The starting design is a helical minibinder of 74 residues, set against a RusA-like Holliday junction resolvase.

Target sequence: MNKPMTIMLPIVPPTKTHQNKKIVHIGEHAKLADTKELKLVISDYLTLLKPYQPARPLTGPVSLKLAFVWPYRKSEPKKKRIGLIPKTTKPDWDNLAKTLQDVMTRLRFWEDDAQVYSASVDKWWGEEPQITITVQEGSEP

Starting binder: MSIEYLQKGYKEVELSEEQEEKIAKKAREAKKKKGKLNFQIVYNIIKSVVPEELSKEEAFLAYKRVYQKYFLGR

Predicted complex (target, then binder):
């Protein structure tokens, strides 16, 4: 197995994801389109991840680990603000992963997102807001 | 051990200790007050402390270095 690559983005994770598309009409058809807020999230991800583009896209199987840490809620008592607390509210983990994976595909971290054969996604409340992305390429058979 | 890679051609901005401390203070205030340390807020913090023109990528990398030092203890 190759060494994993870990990227840490010291920002509060977005609340707008793929799920936040809106219905628009193009002629007689209804289509899904990115909201203004989702477009900003995508633009920010493109900027933040561009410095970490690999020189050549990964071509083998990809394992992806994502951890999203939001700041503790204001309602959280200060004495309970210890470590990572599972975030059990929106956004959904799959929508968060989809948006980020689409951006990384656009940036040519890999040739095709189908190469991602294994993914884990954690959502947390915590002291230090961040997004952590771990990418590991396995050997092809 | 995880390894973070940085594409060649991006330079780390040299920050004085005073600049780093100002950035960290502003970031703590934004974290507490708004709970929204998104990239736009991060970029505005850097612009308010660093007089040189920076690309968005360079500003983010400078902020990341301060965050690692002052928030993560690295």
């Amino acid at each position: 197995m190759n060494k994993p690559m870990t990227i840490m983005l010291p920002i509060v994770p977005p609340t707008k994801t793929h799920q936040n598309k809106k219905i628009v009409h193009i002629g007689e058809h209804a289509k899904l389109a990115d909201t203004k807020e989702l477009k900003l999230v995508i633009s920010d991800y493109l900027t933040l991840l561009k410095p970490y583009q690999p020189a050549r896209p990964l071509t083998g199987p990809v394992s992806l680990k994502l951890a999203f840490v939001w700041p503790y809620r204001k309602s959280e008592p200060k004495k309970k603000r210890i470590g990572l607390i599972p975030k059990t509210t929106k956004p959904d983990w799959d929508n968060l992963a989809k948006t980020l994976q689409d951006v990384m595909t656009r940036l040519r971290f890999w040739e095709d997102d189908a190469q991602v054969y294994s993914a884990s996604v954690d959502k947390w409340w915590g002291e230090e807001p961040q997004i952590t992305i771990t990418v590991q390429e396995g050997s092809e058979p | 051990m995880s390894i973070e890679y940085l594409q060649k051609g991006y330079k780390e901005v040299e920050l004085s200790e005073e600049q780093e401390e100002k950035i960290a203070k502003k970031a703590r205030e934004a974290k507490k007050k708004k709970g929204k340390l998104n990239f736009q807020i991060v970029y505005n913090i850097i612009k308010s402390v660093v007089p040189e023109e920076l690309s968005k990528e360079e500003a983010f990398l400078a902020y990341k270095r301060v965050y690692q030092k002052y928030f993560l203890g690295r």

Every statement about binding here is inferred from predicted structures, and nothing has been measured.

The binder's fourth helix lies across a largely nonpolar surface formed by target Met8, Pro10, Leu48, Pro51 and Tyr52, and its far end meets the target loop bearing Glu128 and Pro129. The second helix also reaches that loop. The third rests on the target helix around Thr47, while the first lies near the target's N-terminal strand. Each round edits the best design so far, called the template.

Round 1 makes L61V+L72A in the fourth helix, where Leu61 rests on target Pro51 and Leu72 on target Glu128. The pair is predicted to be damaging. No reliable pose emerges, so the new contacts are unknown. Both edits shorten a nonpolar side chain and may loosen the packing, but their effects cannot be separated.

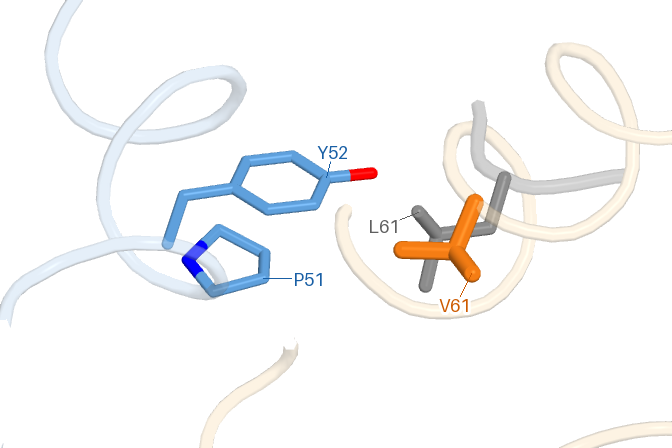
L61V near target Pro51 and Tyr52, with the old side chain in gray, the new one in orange and target residues in blue. Only one of the repeated predictions is pictured each time, with dashes for its possible hydrogen bonds; the discussion ignores those that don't recur across predictions.

Round 2 tries F60Y. Binder Phe60, also in the fourth helix, touches target Leu9, Pro10 and Leu48. Prediction marks the edit as damaging, and the complex is no longer modelled with confidence. Tyrosine adds only a hydroxyl, which may find neither room nor a hydrogen-bond partner among these nonpolar neighbours.

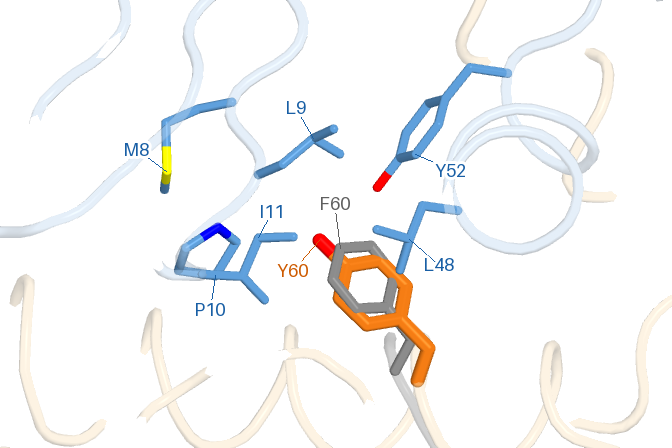
F60Y among target Leu9, Pro10, Leu48 and Tyr52.

In round 3, E4L replaces a first-helix glutamate lying against target Thr6, Ile7 and Tyr52. This is predicted to be damaging. The variant has no dependable placement, and the earlier contacts do not explain why leucine should suit the site less well.

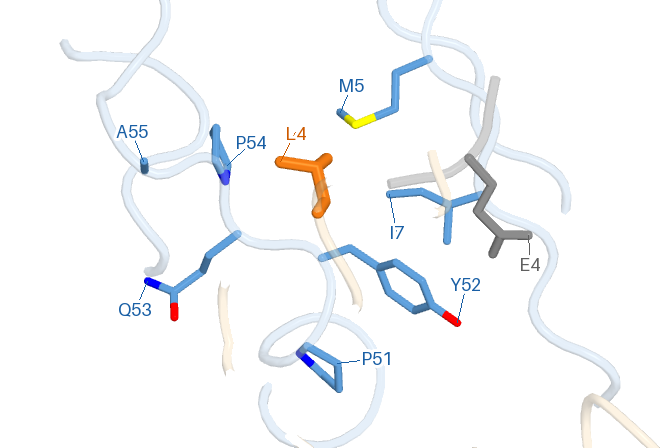
E4L laid onto the template's pose, near target Ile7, Pro51 and Tyr52.

Round 4 turns to the third helix with F39K. The binder's phenylalanine covers Asp44, Thr47 and Leu48 on the target helix. The predicted effect is severely damaging, and no convincing complex forms. Lysine could in principle pair with Asp44, but the cost of burying a charge beside Leu48 probably outweighs that attraction.

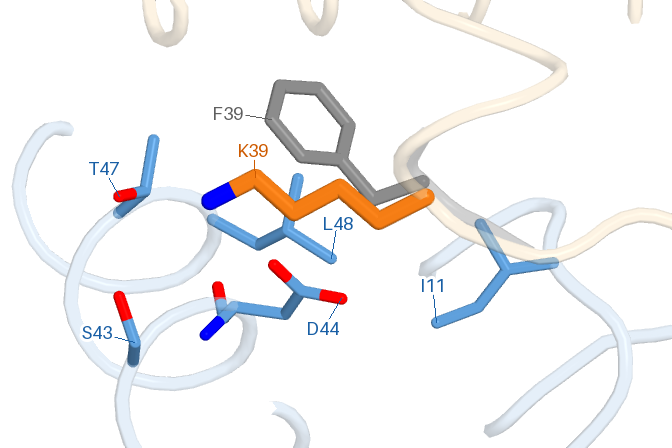
F39K overlaid on the template's pose, facing target Asp44, Thr47 and Leu48.

Round 5, F60R, exchanges the ring that meets target Leu9, Pro10 and Leu48 for arginine. It is predicted to be strongly damaging, leaving the binder's position uncertain. A guanidinium group needs water or polar partners, and this patch likely offers too little of either.

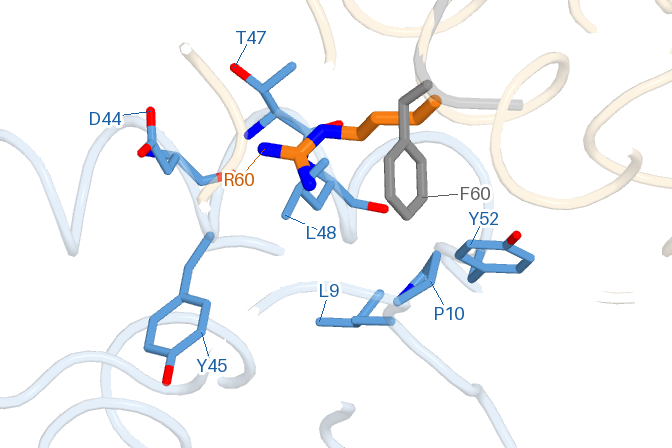
F60R laid onto the template's pose, with target Leu9, Pro10, Asp44 and Leu48.

The edit in round 6 is F71V, near the end of the fourth helix, where Phe71 leans on target Glu128. The computed outcome is very damaging, with no trustworthy pose. A glutamate's methylene groups offer a packing surface, and valine may be too short to reach them. Its branching next to the backbone also tends to suit helices poorly.

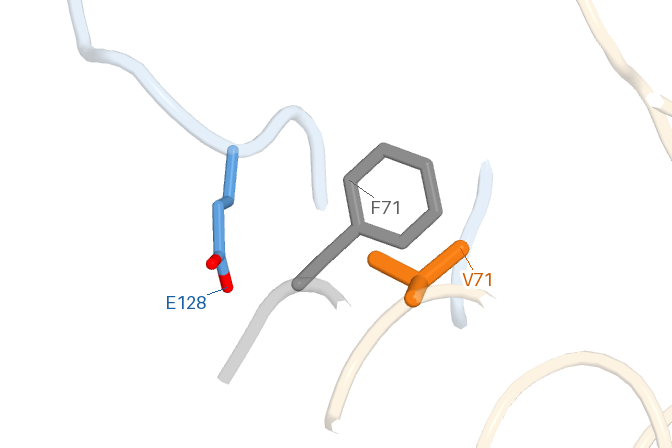
F71V beside target Glu128.

Round 7 combines Y10G+F60L. Binder Tyr10 reaches from a loop to target Pro51, and Phe60 sits against target Leu9, Pro10 and Leu48. Together the edits are predicted to be severely damaging, and their contacts cannot be resolved. Glycine removes a ring and may make the loop more mobile, while leucine reshapes the centre of the interface. Either could be responsible.

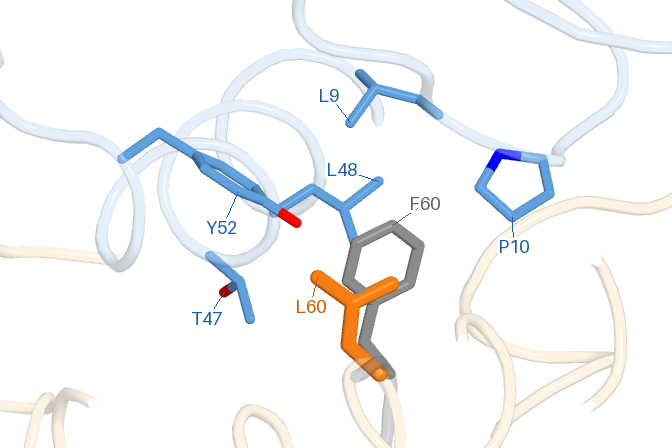
F60L superposed on the template's pose, near target Leu9, Pro10 and Leu48.

In round 8, E57Y alters a fourth-helix glutamate that lies along target Thr47 and Pro51. The edit is predicted to be highly damaging, so the starting design remains the template. No firm pose is available to show why. The ring may crowd the target helix, or the binder may miss a negative charge near target Lys50.

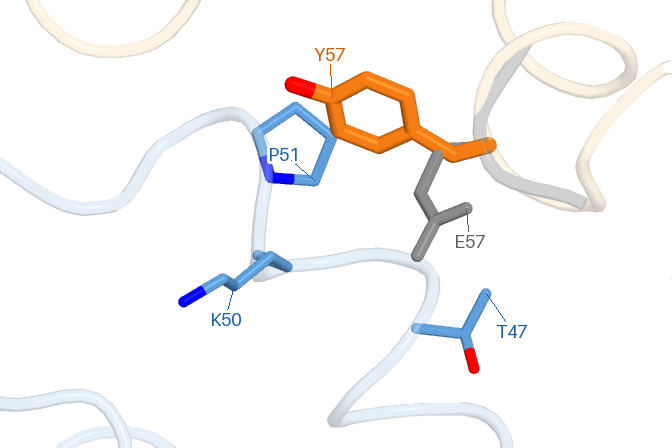
E57Y beside target Thr47, Lys50 and Pro51.

Round 9 makes K33H+F60M. Binder Lys33, in the second helix, has no lasting contact with the target, whereas Phe60 touches target Leu9, Pro10 and Leu48. The pair is predicted to be strongly advantageous, and both edits enter the template.

His33 also makes no consistent contact, and Met60 rests on Leu48 alone. Elsewhere, binder Leu61 gains contact with target Tyr52, and binder Lys31 loses its packing against target Pro129. A flexible, unbranched, nonpolar side chain at position 60 may let the helix settle better, which would fit the results with tyrosine, arginine and leucine. Its location makes Met60 a plausible cause, but no variant separates it from His33.

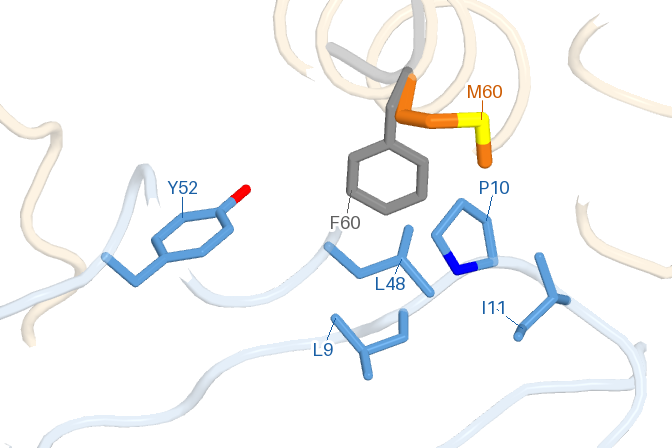
F60M among target Leu9, Pro10, Leu48 and Tyr52.

Round 10 applies S2T+L37K. In the new template, Ser2 has no regular partner, while Leu37, in a loop, hydrogen-bonds backbone to backbone with target Val12. The combination is predicted to be very damaging. The binder shifts, Thr2 only grazes target Asn2, and Lys37 disengages. Binder Lys36 also leaves Val12, and binder Lys31 and Lys64 lose their hydrogen bonds to the backbones of target Glu127 and Met8, respectively. A disturbed loop could account for such scattered losses, though S2T may contribute.

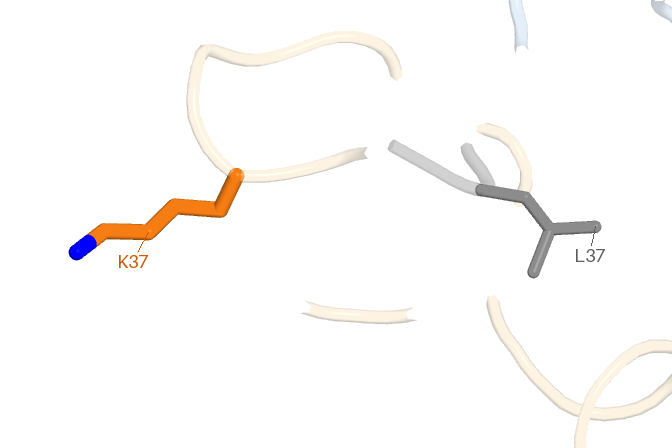
L37K with the old binder laid onto the new pose and no target residue close enough to draw.

Round 11 pairs E4K+L37A. Binder Glu4 now lacks a persistent target contact, and Leu37 holds the backbone link to target Val12. Prediction finds the pair severely damaging and yields no reliable complex. Alanine can make the same backbone bond, so the leucine side chain may help position the loop. The charge reversal at position 4 is another possible cause.

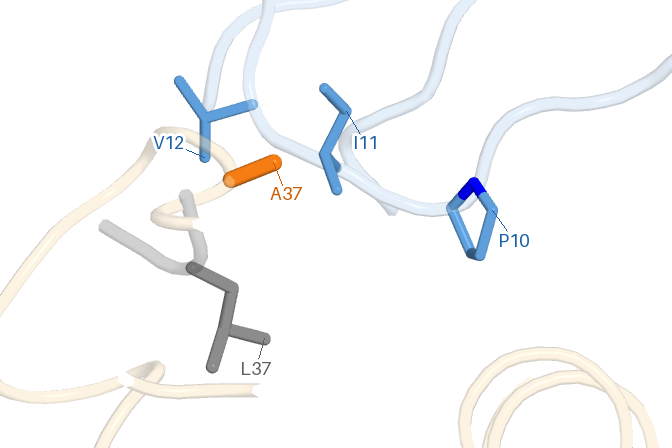
L37A laid onto the template's pose, near target Pro10, Ile11 and Val12.

Round 12 makes L37P alone, at the residue whose backbone pairs with target Val12. The edit is predicted to be strongly damaging, and the binder finds no settled position. Proline lacks an amide hydrogen and restricts the backbone, either of which could break the pairing. All three replacements of Leu37 are consistent with a loop that needs a particular shape, although only this one isolates the position.

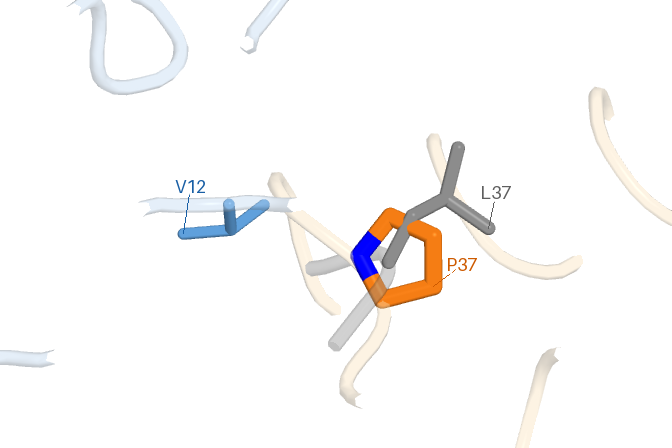
L37P overlaid on the template's pose, beside target Val12.

In round 13, Y67I replaces a fourth-helix tyrosine that touches target Met8, Pro10 and Glu128 and hydrogen-bonds to the backbone of target Pro129. The predicted result is highly damaging, without a credible pose. Isoleucine has neither the reach nor the hydroxyl of tyrosine, and probably cannot bridge these two segments of the target.

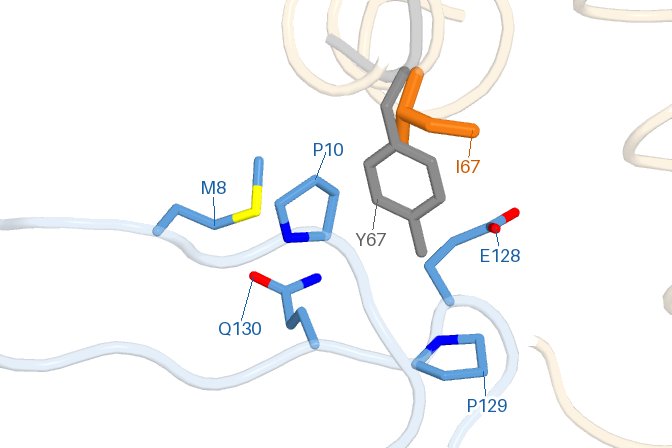
Y67I laid onto the template's pose, with target Met8, Pro10, Glu128 and Pro129.

Round 14 tries F39V, replacing the ring over target Asp44, Thr47 and Leu48. It is predicted to be advantageous and is carried forward. Val39 keeps those neighbours, and its backbone now hydrogen-bonds to Asp44. The gain comes even though binder Lys31 loses its hydrogen bond and salt bridge to target Glu127, and binder Lys64 its bond to the target Met8 backbone. A compact side chain may let the third helix approach more closely while, unlike lysine, keeping the contact nonpolar.

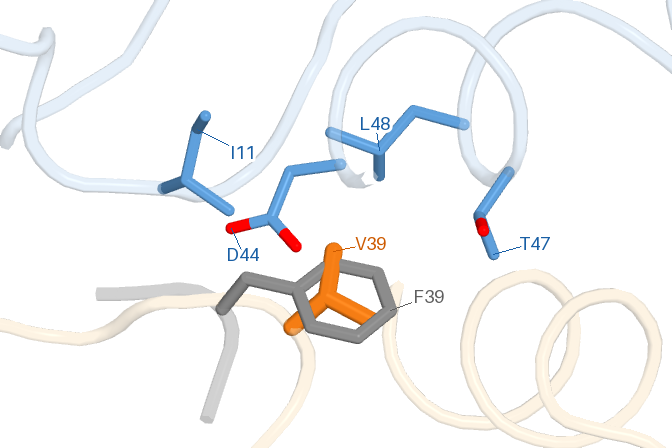
F39V facing target Asp44, Thr47 and Leu48.

Round 15 makes K31L in the second helix, where the lysine forms a salt bridge with target Glu128 and again lies against target Pro129. Predicted to be advantageous, the edit joins the template. Leu31 retains the Pro129 contact, and binder Arg28 takes over the salt bridge. Binder Lys64 regains its bond to the target Met8 backbone, while binder Tyr67 adds one to the backbone of Glu128. The likely benefit is a division of labour, with leucine matching the nonpolar proline ring and a neighbour answering the charge.

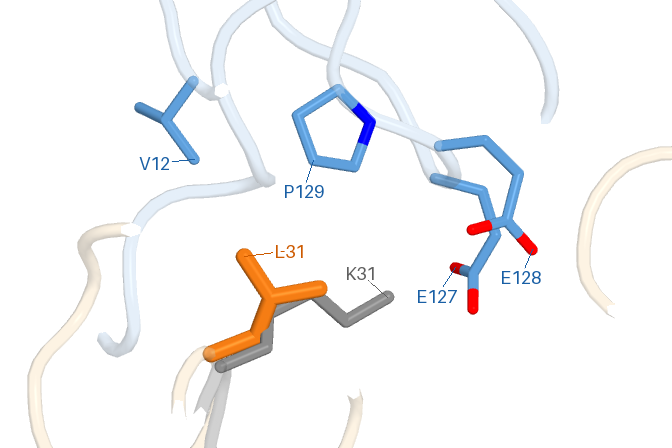
K31L near target Glu127, Glu128 and Pro129.

In round 16, K64R changes a fourth-helix lysine that lies along target Met8 and Pro10 and hydrogen-bonds to the Met8 backbone and target Tyr52. The edit is predicted to be tolerated, with essentially no change, and the template keeps lysine. Arg64 preserves the hydrogen bonds but not the packing, and binder Lys8 loses its bond to the backbone of target Gln53. This suggests that a long hydrogen-bond donor is the main requirement at position 64.

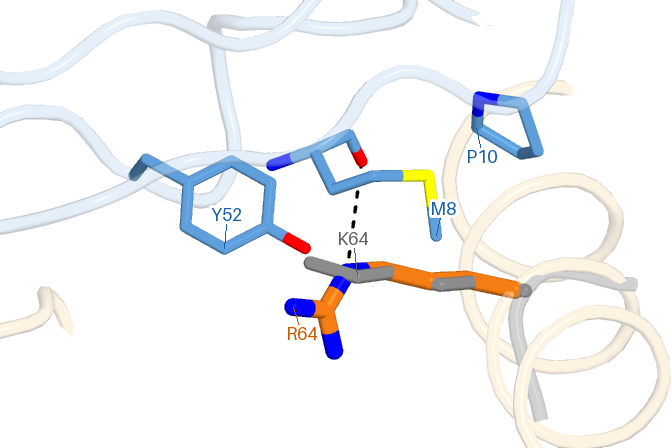
K64R with target Met8, Pro10 and Tyr52.

The best design of the series is the round 15 variant, K31L+K33H+F39V+F60M, whose combined edits are predicted to be strongly advantageous over the start. Its interface is modelled with confidence.

Final binder: MSIEYLQKGYKEVELSEEQEEKIAKKAREALKHKGKLNVQIVYNIIKSVVPEELSKEEAMLAYKRVYQKYFLGR

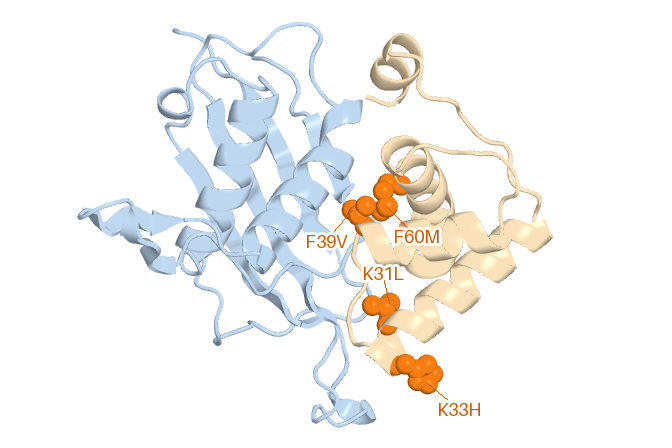
The whole final complex, with the target in pale blue, the binder in pale orange and side chains that differ from the start as orange spheres.

Against this target, the predictions favor nonpolar side chains of well-matched size: compact valine at binder position 39 against the target helix, leucine at 31 on target Pro129, and flexible methionine at 60 on target Leu48, the last seen only alongside His33. Around them they favor specific polar links. Binder Tyr67 bridges target Met8 and Pro10 to the Glu128 loop, lysine or arginine at 64 bonds to target Met8 and Tyr52, and binder Leu37 pairs its backbone with target Val12. Binder Arg28 can supply the countercharge for Glu128.

The predictions also favor keeping the binder's Phe71 and Glu57 and, less certainly, Glu4, Tyr10, Leu61 and Leu72. They argue against positive charge at 39 or 60, tyrosine at 57 or 60, proline at 37, and short branched side chains in place of the rings at 67 and 71.